# Fitting a minibinder to the strands of a DUF3828 protein

The starting design was a 65-residue helical minibinder that lay across the β-strands of its target, a DUF3828 domain-containing protein from Nitrospinaceae. All structures and binding effects described here were computed, not measured.

Target sequence: MTFHHPVSKLILLTACLALPPLMTSGCTNAPEKHLEQLNKIIKIYNNAFESKSTTGGSKYVTEEKRKDYLIDYAEIQERVSFNESQILDFQYLKDGETVPLDVKDPEKEFNEARILMRYKILTKPSVTLKTIIIEQHWTYDGVMWLLDPDLKPFLQ

Starting design: QRAGFPVSRLIEMGIEPEALLQYFLNKGDDEGVEAALENAPPSSKPTVEKYEAVWERLKAKRAAQ

Backbone model:
């Protein structure tokens, strides 16, 4: 026994019409956008580098070092196997001086970052897994974040 | 305003002695090299001896420039 139940009562609630407050969505997130941009570029670079893509992350490398980067990266593609990678620490700087990034100062500005990387790698002809530490130096040029690389430690 | 990560922080992370020594040698950070050599466990004696020799060669190379 299942029958239609007529619903005989509809209660209409009159919404209180209030002047809508000005929406502030999307405003004043420049410090968070700046840090998000850096974190995204670091992730993309590390992925391109460690996956041995054809040019690695060379488009994020400073122009003056790009040729030397590609020469060293070609040797890395041949000799190095990446077992693990890990970001150990971050340092943010303004004009060469360390700046703390906290939630109380959303307008804090930085234009340089140092990223401490730990790799576990095999570098031919060695068959022994080794740990190396690499410091990535990122600088903001007003448009994009650029890496100042040193790839020699991978080939030692 | 020295750029870099404090030696004590890197040692506290438990980074392998060879990795620390290579890192500080590549930076030319003699204080870091000395601290890493002093904090290396006894089982790392061959590594310590190897990198002391590397360090002396690098110091001599810098002095000749």

From the binder's opening loop, F5 nestled among the target's D89, F90, Q91, R114, L116 and E135. On helix 1, R9 formed a salt bridge with target D89. In the next loop, I15 lay against target L88 and I133, while E16 paired with R118 and hydrogen-bonded to T131. Helix 2 set A19 on target T131, Y23 over L116 and I133, and K27 beside E135.

Each new design was made from the incumbent, the best so far, and compared with it. Positions above 65 always belong to the target.

## The salt bridges

With R9K and E16R, the predicted association deteriorated sharply. The model could not place this binder reliably. R9 had paired with the target's D89 and E16 with its R118. Lysine kept the first charge, but arginine at 16 would face another positive side chain, a plausible source of repulsion.

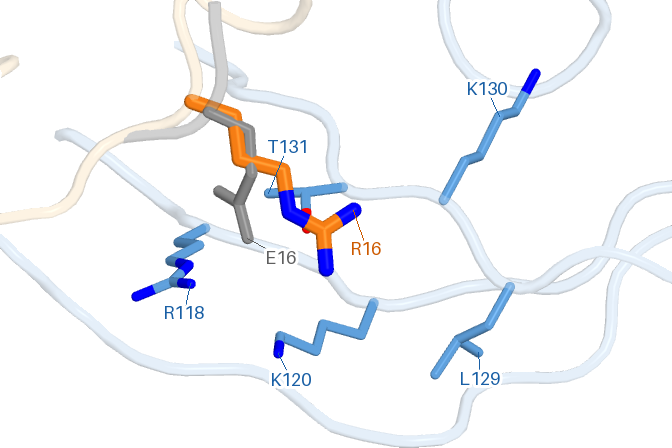
E16R overlaid on the earlier pose near R118, K120 and T131, with the old side chain gray, the new one orange and target residues blue. Only one of the repeated predictions is pictured each time, with dashes for its possible hydrogen bonds; the discussion ignores those that don't recur across predictions.

The Q1S and K27F variant was predicted to be a stronger binder than the incumbent. Position 27 traded its salt bridge with target E135 for contact with R114, whose flat, charged tip can suit an aromatic ring. Q1 had only grazed the target, and S1 made no lasting contact. Elsewhere, A3 gained a backbone hydrogen bond to R114. Both edits were carried forward.

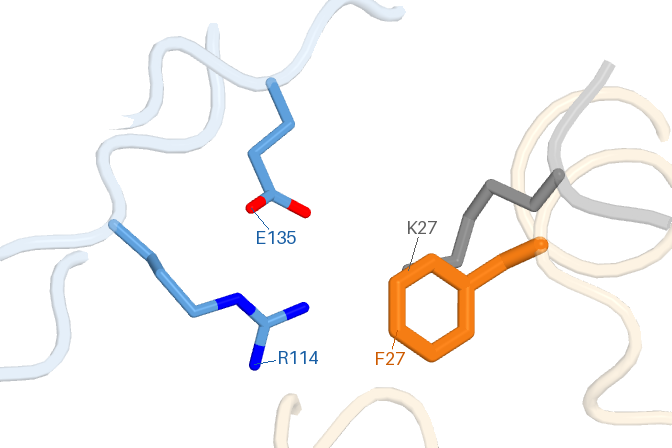
K27F beside the target's R114 and E135.

With F27K and E52R, predicted binding stayed about level. Lysine restored the bridge to target E135, while position 52, on helix 4, stayed out of the interface. Either a ring or a salt bridge apparently served at 27, so phenylalanine could not simply be credited with the previous gain. The incumbent stayed.

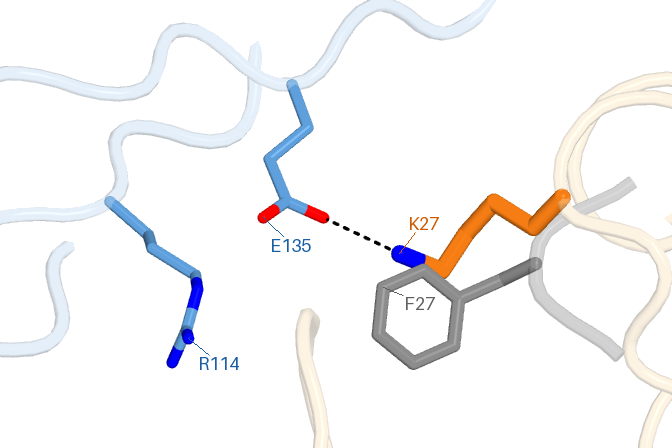
F27K beside the target's R114 and E135.

## Helix 2 and the loops

With G4R and A19D, the modelled association weakened greatly, and the pose became uncertain. G4 had made a backbone hydrogen bond to target Q91, and A19 had fitted against T131, I132 and I133. Arginine may have restricted the loop, or aspartate may have put a charge against a largely nonpolar patch.

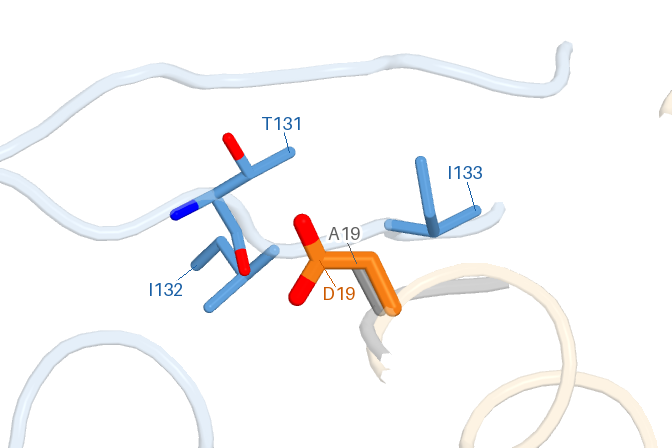
A19D overlaid on the earlier pose near the target's T131, I132 and I133.

The I15M and F27W variant was a far weaker binder in the prediction, with no dependable placement. I15 had rested on target L88, and F27 on R114. Both replacements were hydrophobic, so shape may have mattered: methionine is unbranched and flexible, and tryptophan needs more room.

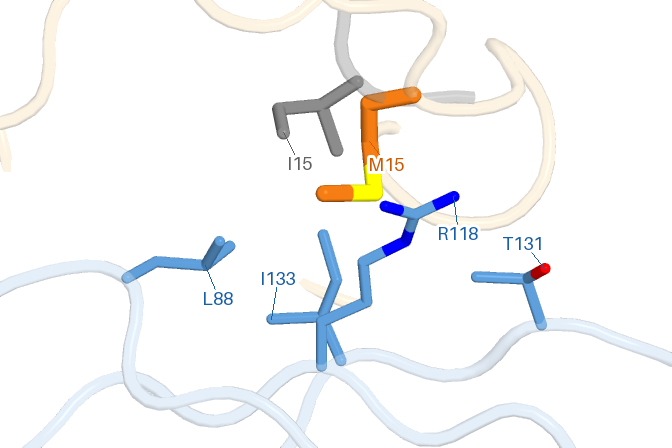
I15M among the target's L88, R118, T131 and I133.

Predicted binding fell steeply with I15T and A19M. Again, the binder's position was unresolved. Threonine offered target L88 a smaller, more polar partner, while methionine put a long side chain where alanine had sat close to T131, I132 and I133. Either could have spoiled the fit.

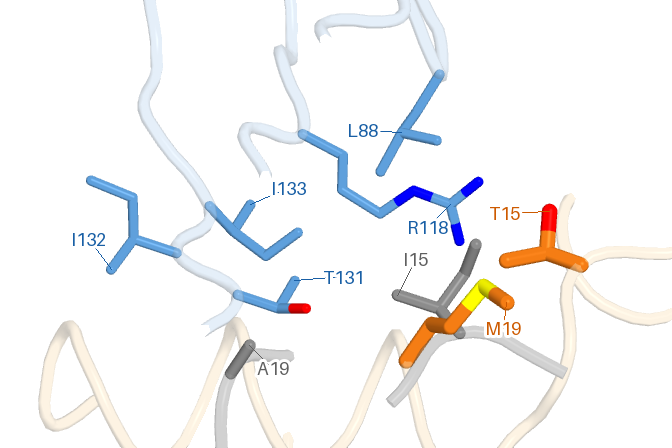
A19M and I15T overlaid on the earlier pose near the target's L88, T131 and I133.

With A3S and A19P, the computed association improved. S3 kept the backbone hydrogen bond to target R114, and P19 lay against T131 and I133, although G4 lost its bond to Q91. The contacts did not explain the gain, but proline's compact ring may have steadied the start of helix 2. Both edits joined the incumbent.

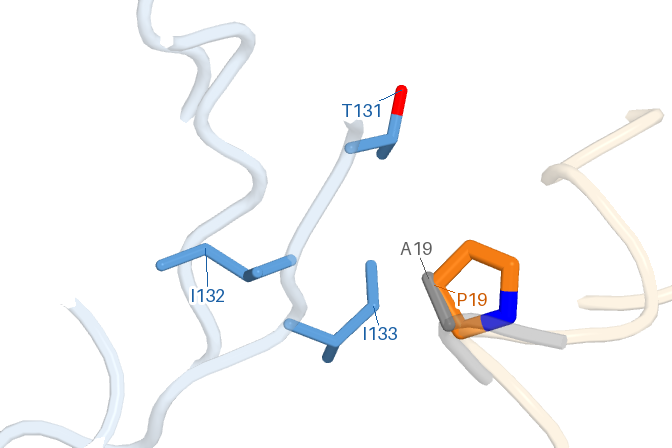
A19P against the target's T131, I132 and I133.

## The aromatic side chains and their neighbors

The P6I and Y23W variant was predicted to bind much more weakly than the incumbent. No trustworthy pose emerged. P6 had merely brushed target D89, but Y23 had covered L116 and I133 and hydrogen-bonded to R114 and E135. Tryptophan is bulkier and lacks tyrosine's hydroxyl, which made it the likelier cause.

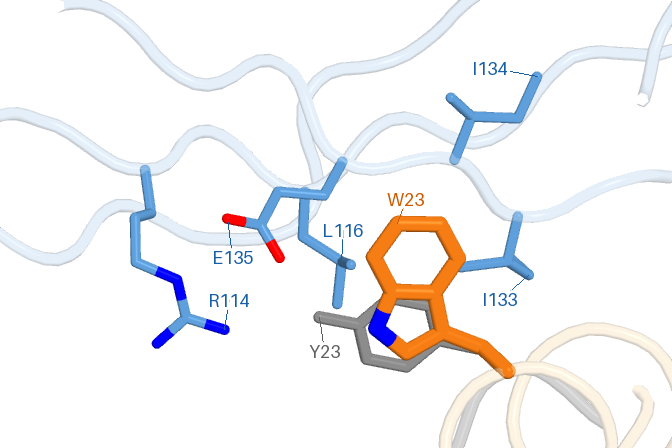
Y23W overlaid on the earlier pose near the target's R114, L116, I133 and E135.

What happened to predicted binding with F5E and F27Y was a large drop. F5 had lain among the target's D89, Q91, R114 and L116, whereas glutamate found no stable partner there. Y27 only skimmed R114 and E135, and both S3 and Y23 lost their hydrogen bonds to R114. Removing the ring at 5 probably took away an anchor.

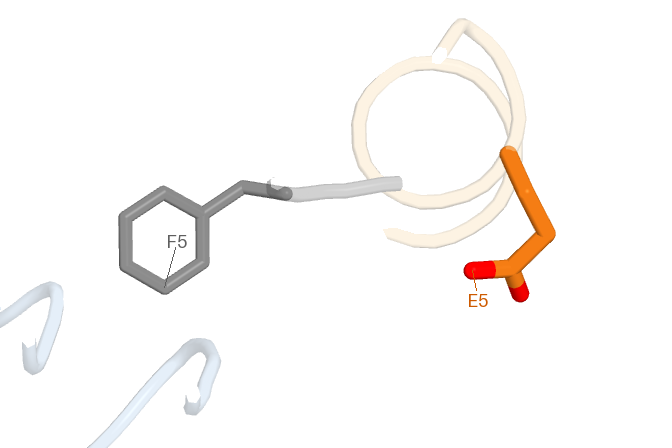
F5E, with the old binder overlaid on the new pose and no target residue close enough to draw.

## Around the target's L88 and D89

With M13R and E16D, the modelled association deteriorated badly, leaving the pose in doubt. M13, on helix 1, had by now only grazed target L88, while E16 had reached R118, K120 and T131. Aspartate shortened that reach, and arginine brought a charge near a hydrophobic spot.

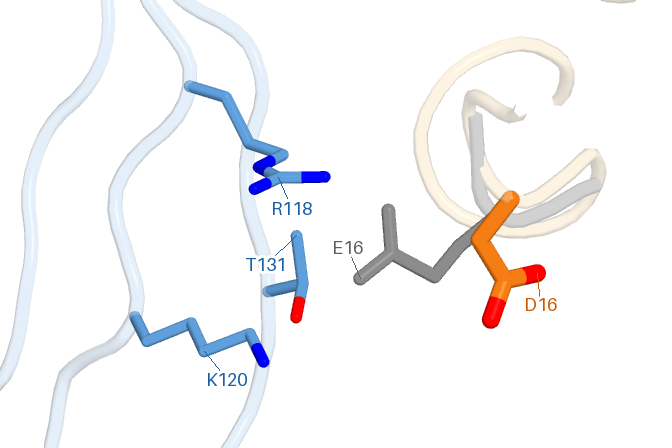
E16D near the target's R118, K120 and T131.

The P6N and E31A variant, set against the incumbent, was a stronger predicted binder. Where proline had brushed target D89, N6 made a backbone hydrogen bond to it. Unlike proline, asparagine has a backbone NH to donate, which may explain the gain. Position 31, on helix 3, made no lasting target contact, though an indirect effect remained possible. Both edits were kept.

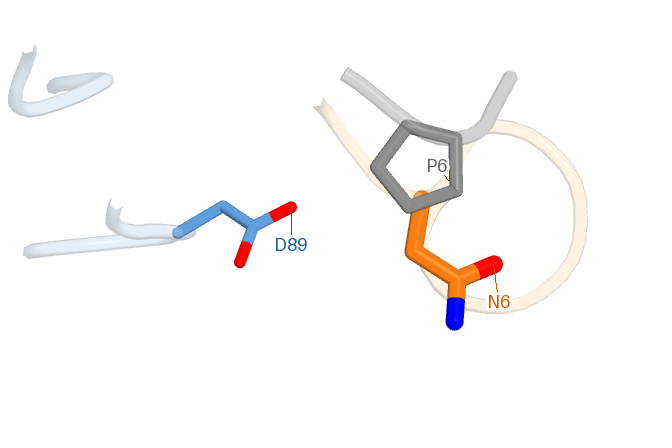
P6N beside the target's D89.

## The patch around the target's T131

Predicted binding went down with E16D and F27H. D16 preserved the salt bridge to target R118 and the hydrogen bond to T131. H27, however, lost phenylalanine's contact with R114 and only just reached E135. That was the visible loss, although the shorter acid may also have had poorer geometry.

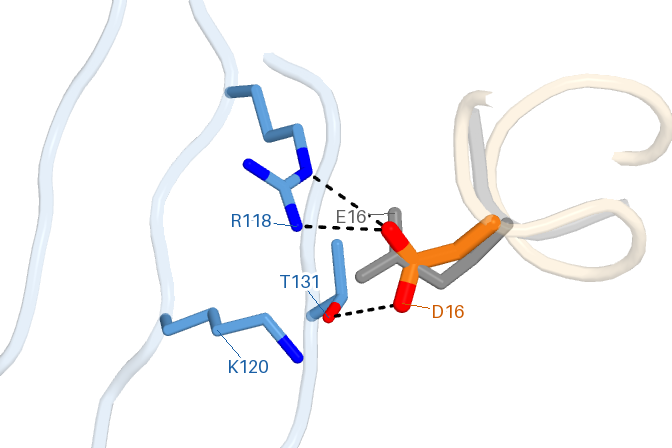
E16D alongside the target's R118, K120 and T131.

With P19F and L20V, the computed association was far poorer. F19 still touched target T131, and V20, like leucine, only skimmed I133, so the contacts offered no explanation. Losing proline's rigidity or adding a β-branched residue to helix 2 might have mattered.

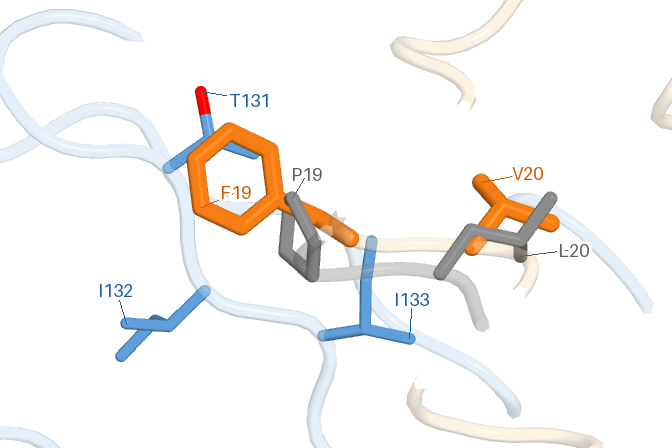
P19F and L20V near the target's T131, I132 and I133.

The E16L and F27Y variant was expected to bind far more weakly than the incumbent. Leucine still lay against target T131 but could neither hydrogen-bond to it nor pair with R118. Y27 again made only glancing contact, and Y23 again lost its hydrogen bond to R114, hinting that tyrosine at 27 disturbed its neighbor.

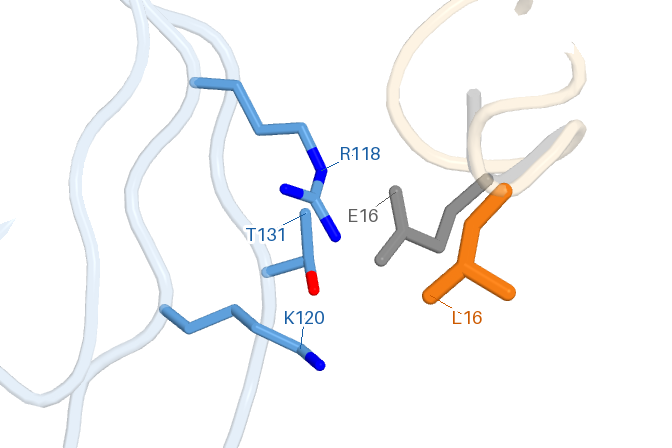
E16L near the target's R118, K120 and T131.

## The opening loop and helix 1

With F5W and M13F, predicted binding declined. W5 spread further than phenylalanine, adding the target's Q91 and I115, while position 13 remained marginal. But N6 lost its backbone hydrogen bond to D89, and R9 lost its bond to the L88 backbone. The larger rings may have shifted these polar partners out of alignment.

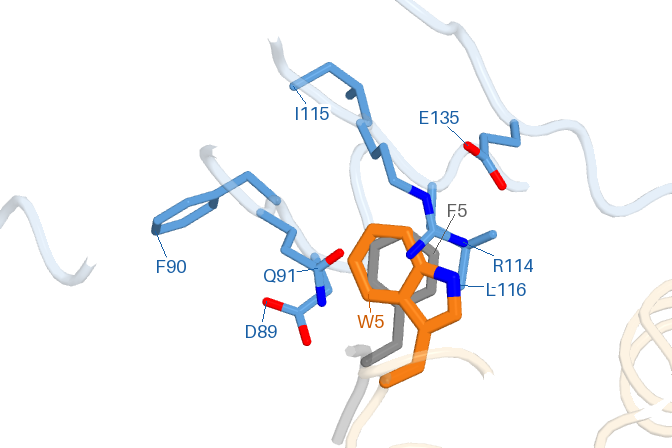
F5W among the target's D89, F90, Q91, R114, I115 and L116.

With L10F and P19D, the modelled association worsened greatly. F10 extended leucine's contact with target L88 to D89 and L116, while F5 lost touch with F90. D19 stayed against T131, but replaced a rigid nonpolar ring with a charge that found no salt bridge.

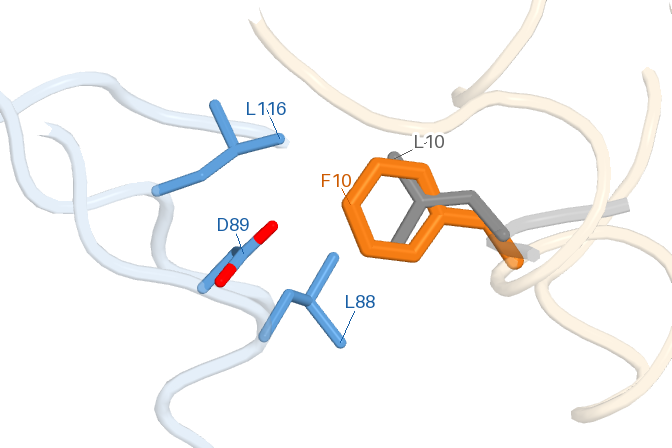
L10F against the target's L88, D89 and L116.

The L10F and E16D variant was also a weaker predicted binder than the incumbent. F10 made the same broad contact, and D16 bridged to both R118 and K120 of the target. Yet N6 lost its bond to D89, and F5 again left F90, suggesting that F10 crowded the opening loop. The smaller decline here hinted that P19D had been costlier than E16D.

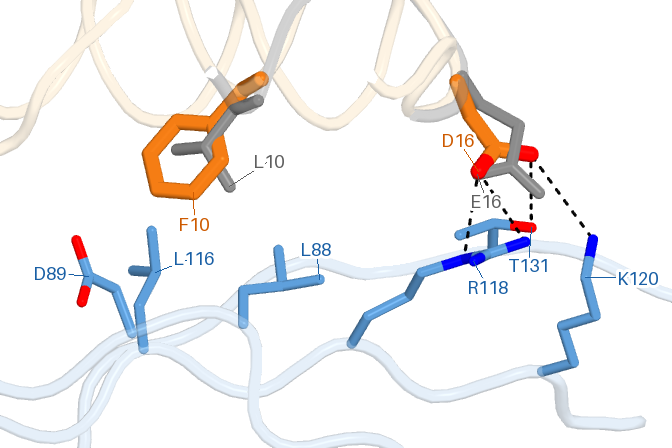
E16D and L10F with the target's L88, D89, L116, R118, K120 and T131.

Predicted binding dropped with G4T and R9N. Threonine settled against the target's Q91 and T98, where glycine had made little contact. N9, shorter and neutral, gave up arginine's salt bridge with D89 and its hydrogen bond to the L88 backbone. The backbone bonds from S3 and N6 also vanished, and the new packing apparently could not compensate.

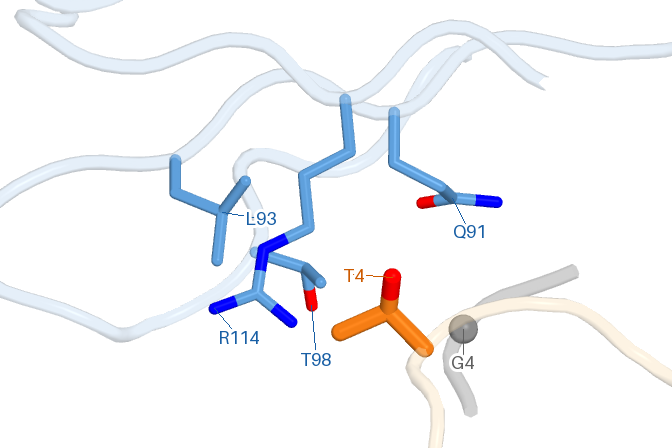
G4T near the target's Q91, T98 and R114.

## The whole interface

The best design carried Q1S, A3S, P6N, A19P, K27F and E31A. It had a confidently modelled interface and was predicted to bind far better than the start.

Final design: SRSGFNVSRLIEMGIEPEPLLQYFLNFGDDAGVEAALENAPPSSKPTVEKYEAVWERLKAKRAAQ

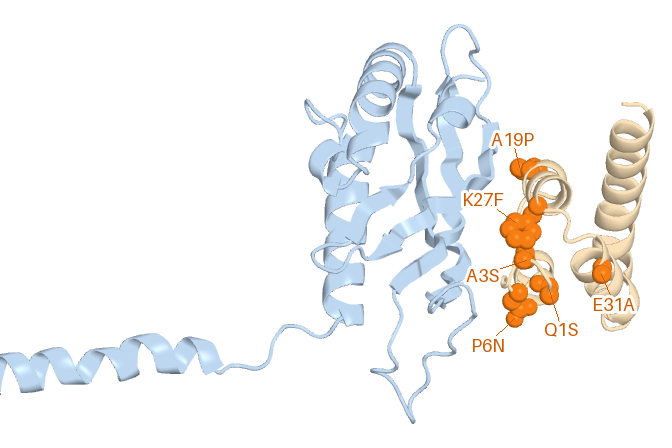
The final complex, with the target pale blue, the binder pale orange and the side chains changed from the start as orange spheres.

Edits always came in pairs, so preferences at single positions remain inferences. The predictions favored phenylalanine at binder position 5 and tyrosine at 23, both resting on target L116, with the tyrosine hydrogen-bonded to R114 and E135. They favored arginine at 9 facing target D89, glutamate at 16 facing R118 and T131, and leucine at 10 and isoleucine at 15 against L88. Position 19 suited a compact residue, proline in the best design, and 27 accepted phenylalanine or lysine. The opening loop did best with backbone hydrogen bonds from 3 to R114 and from 6 to D89.

The predictions argued against removing the charges at 9 and 16, placing bulk or an acid at 19, and enlarging side chains that already fitted. On these strands, extra contact that came at the cost of backbone hydrogen bonds was a poor trade.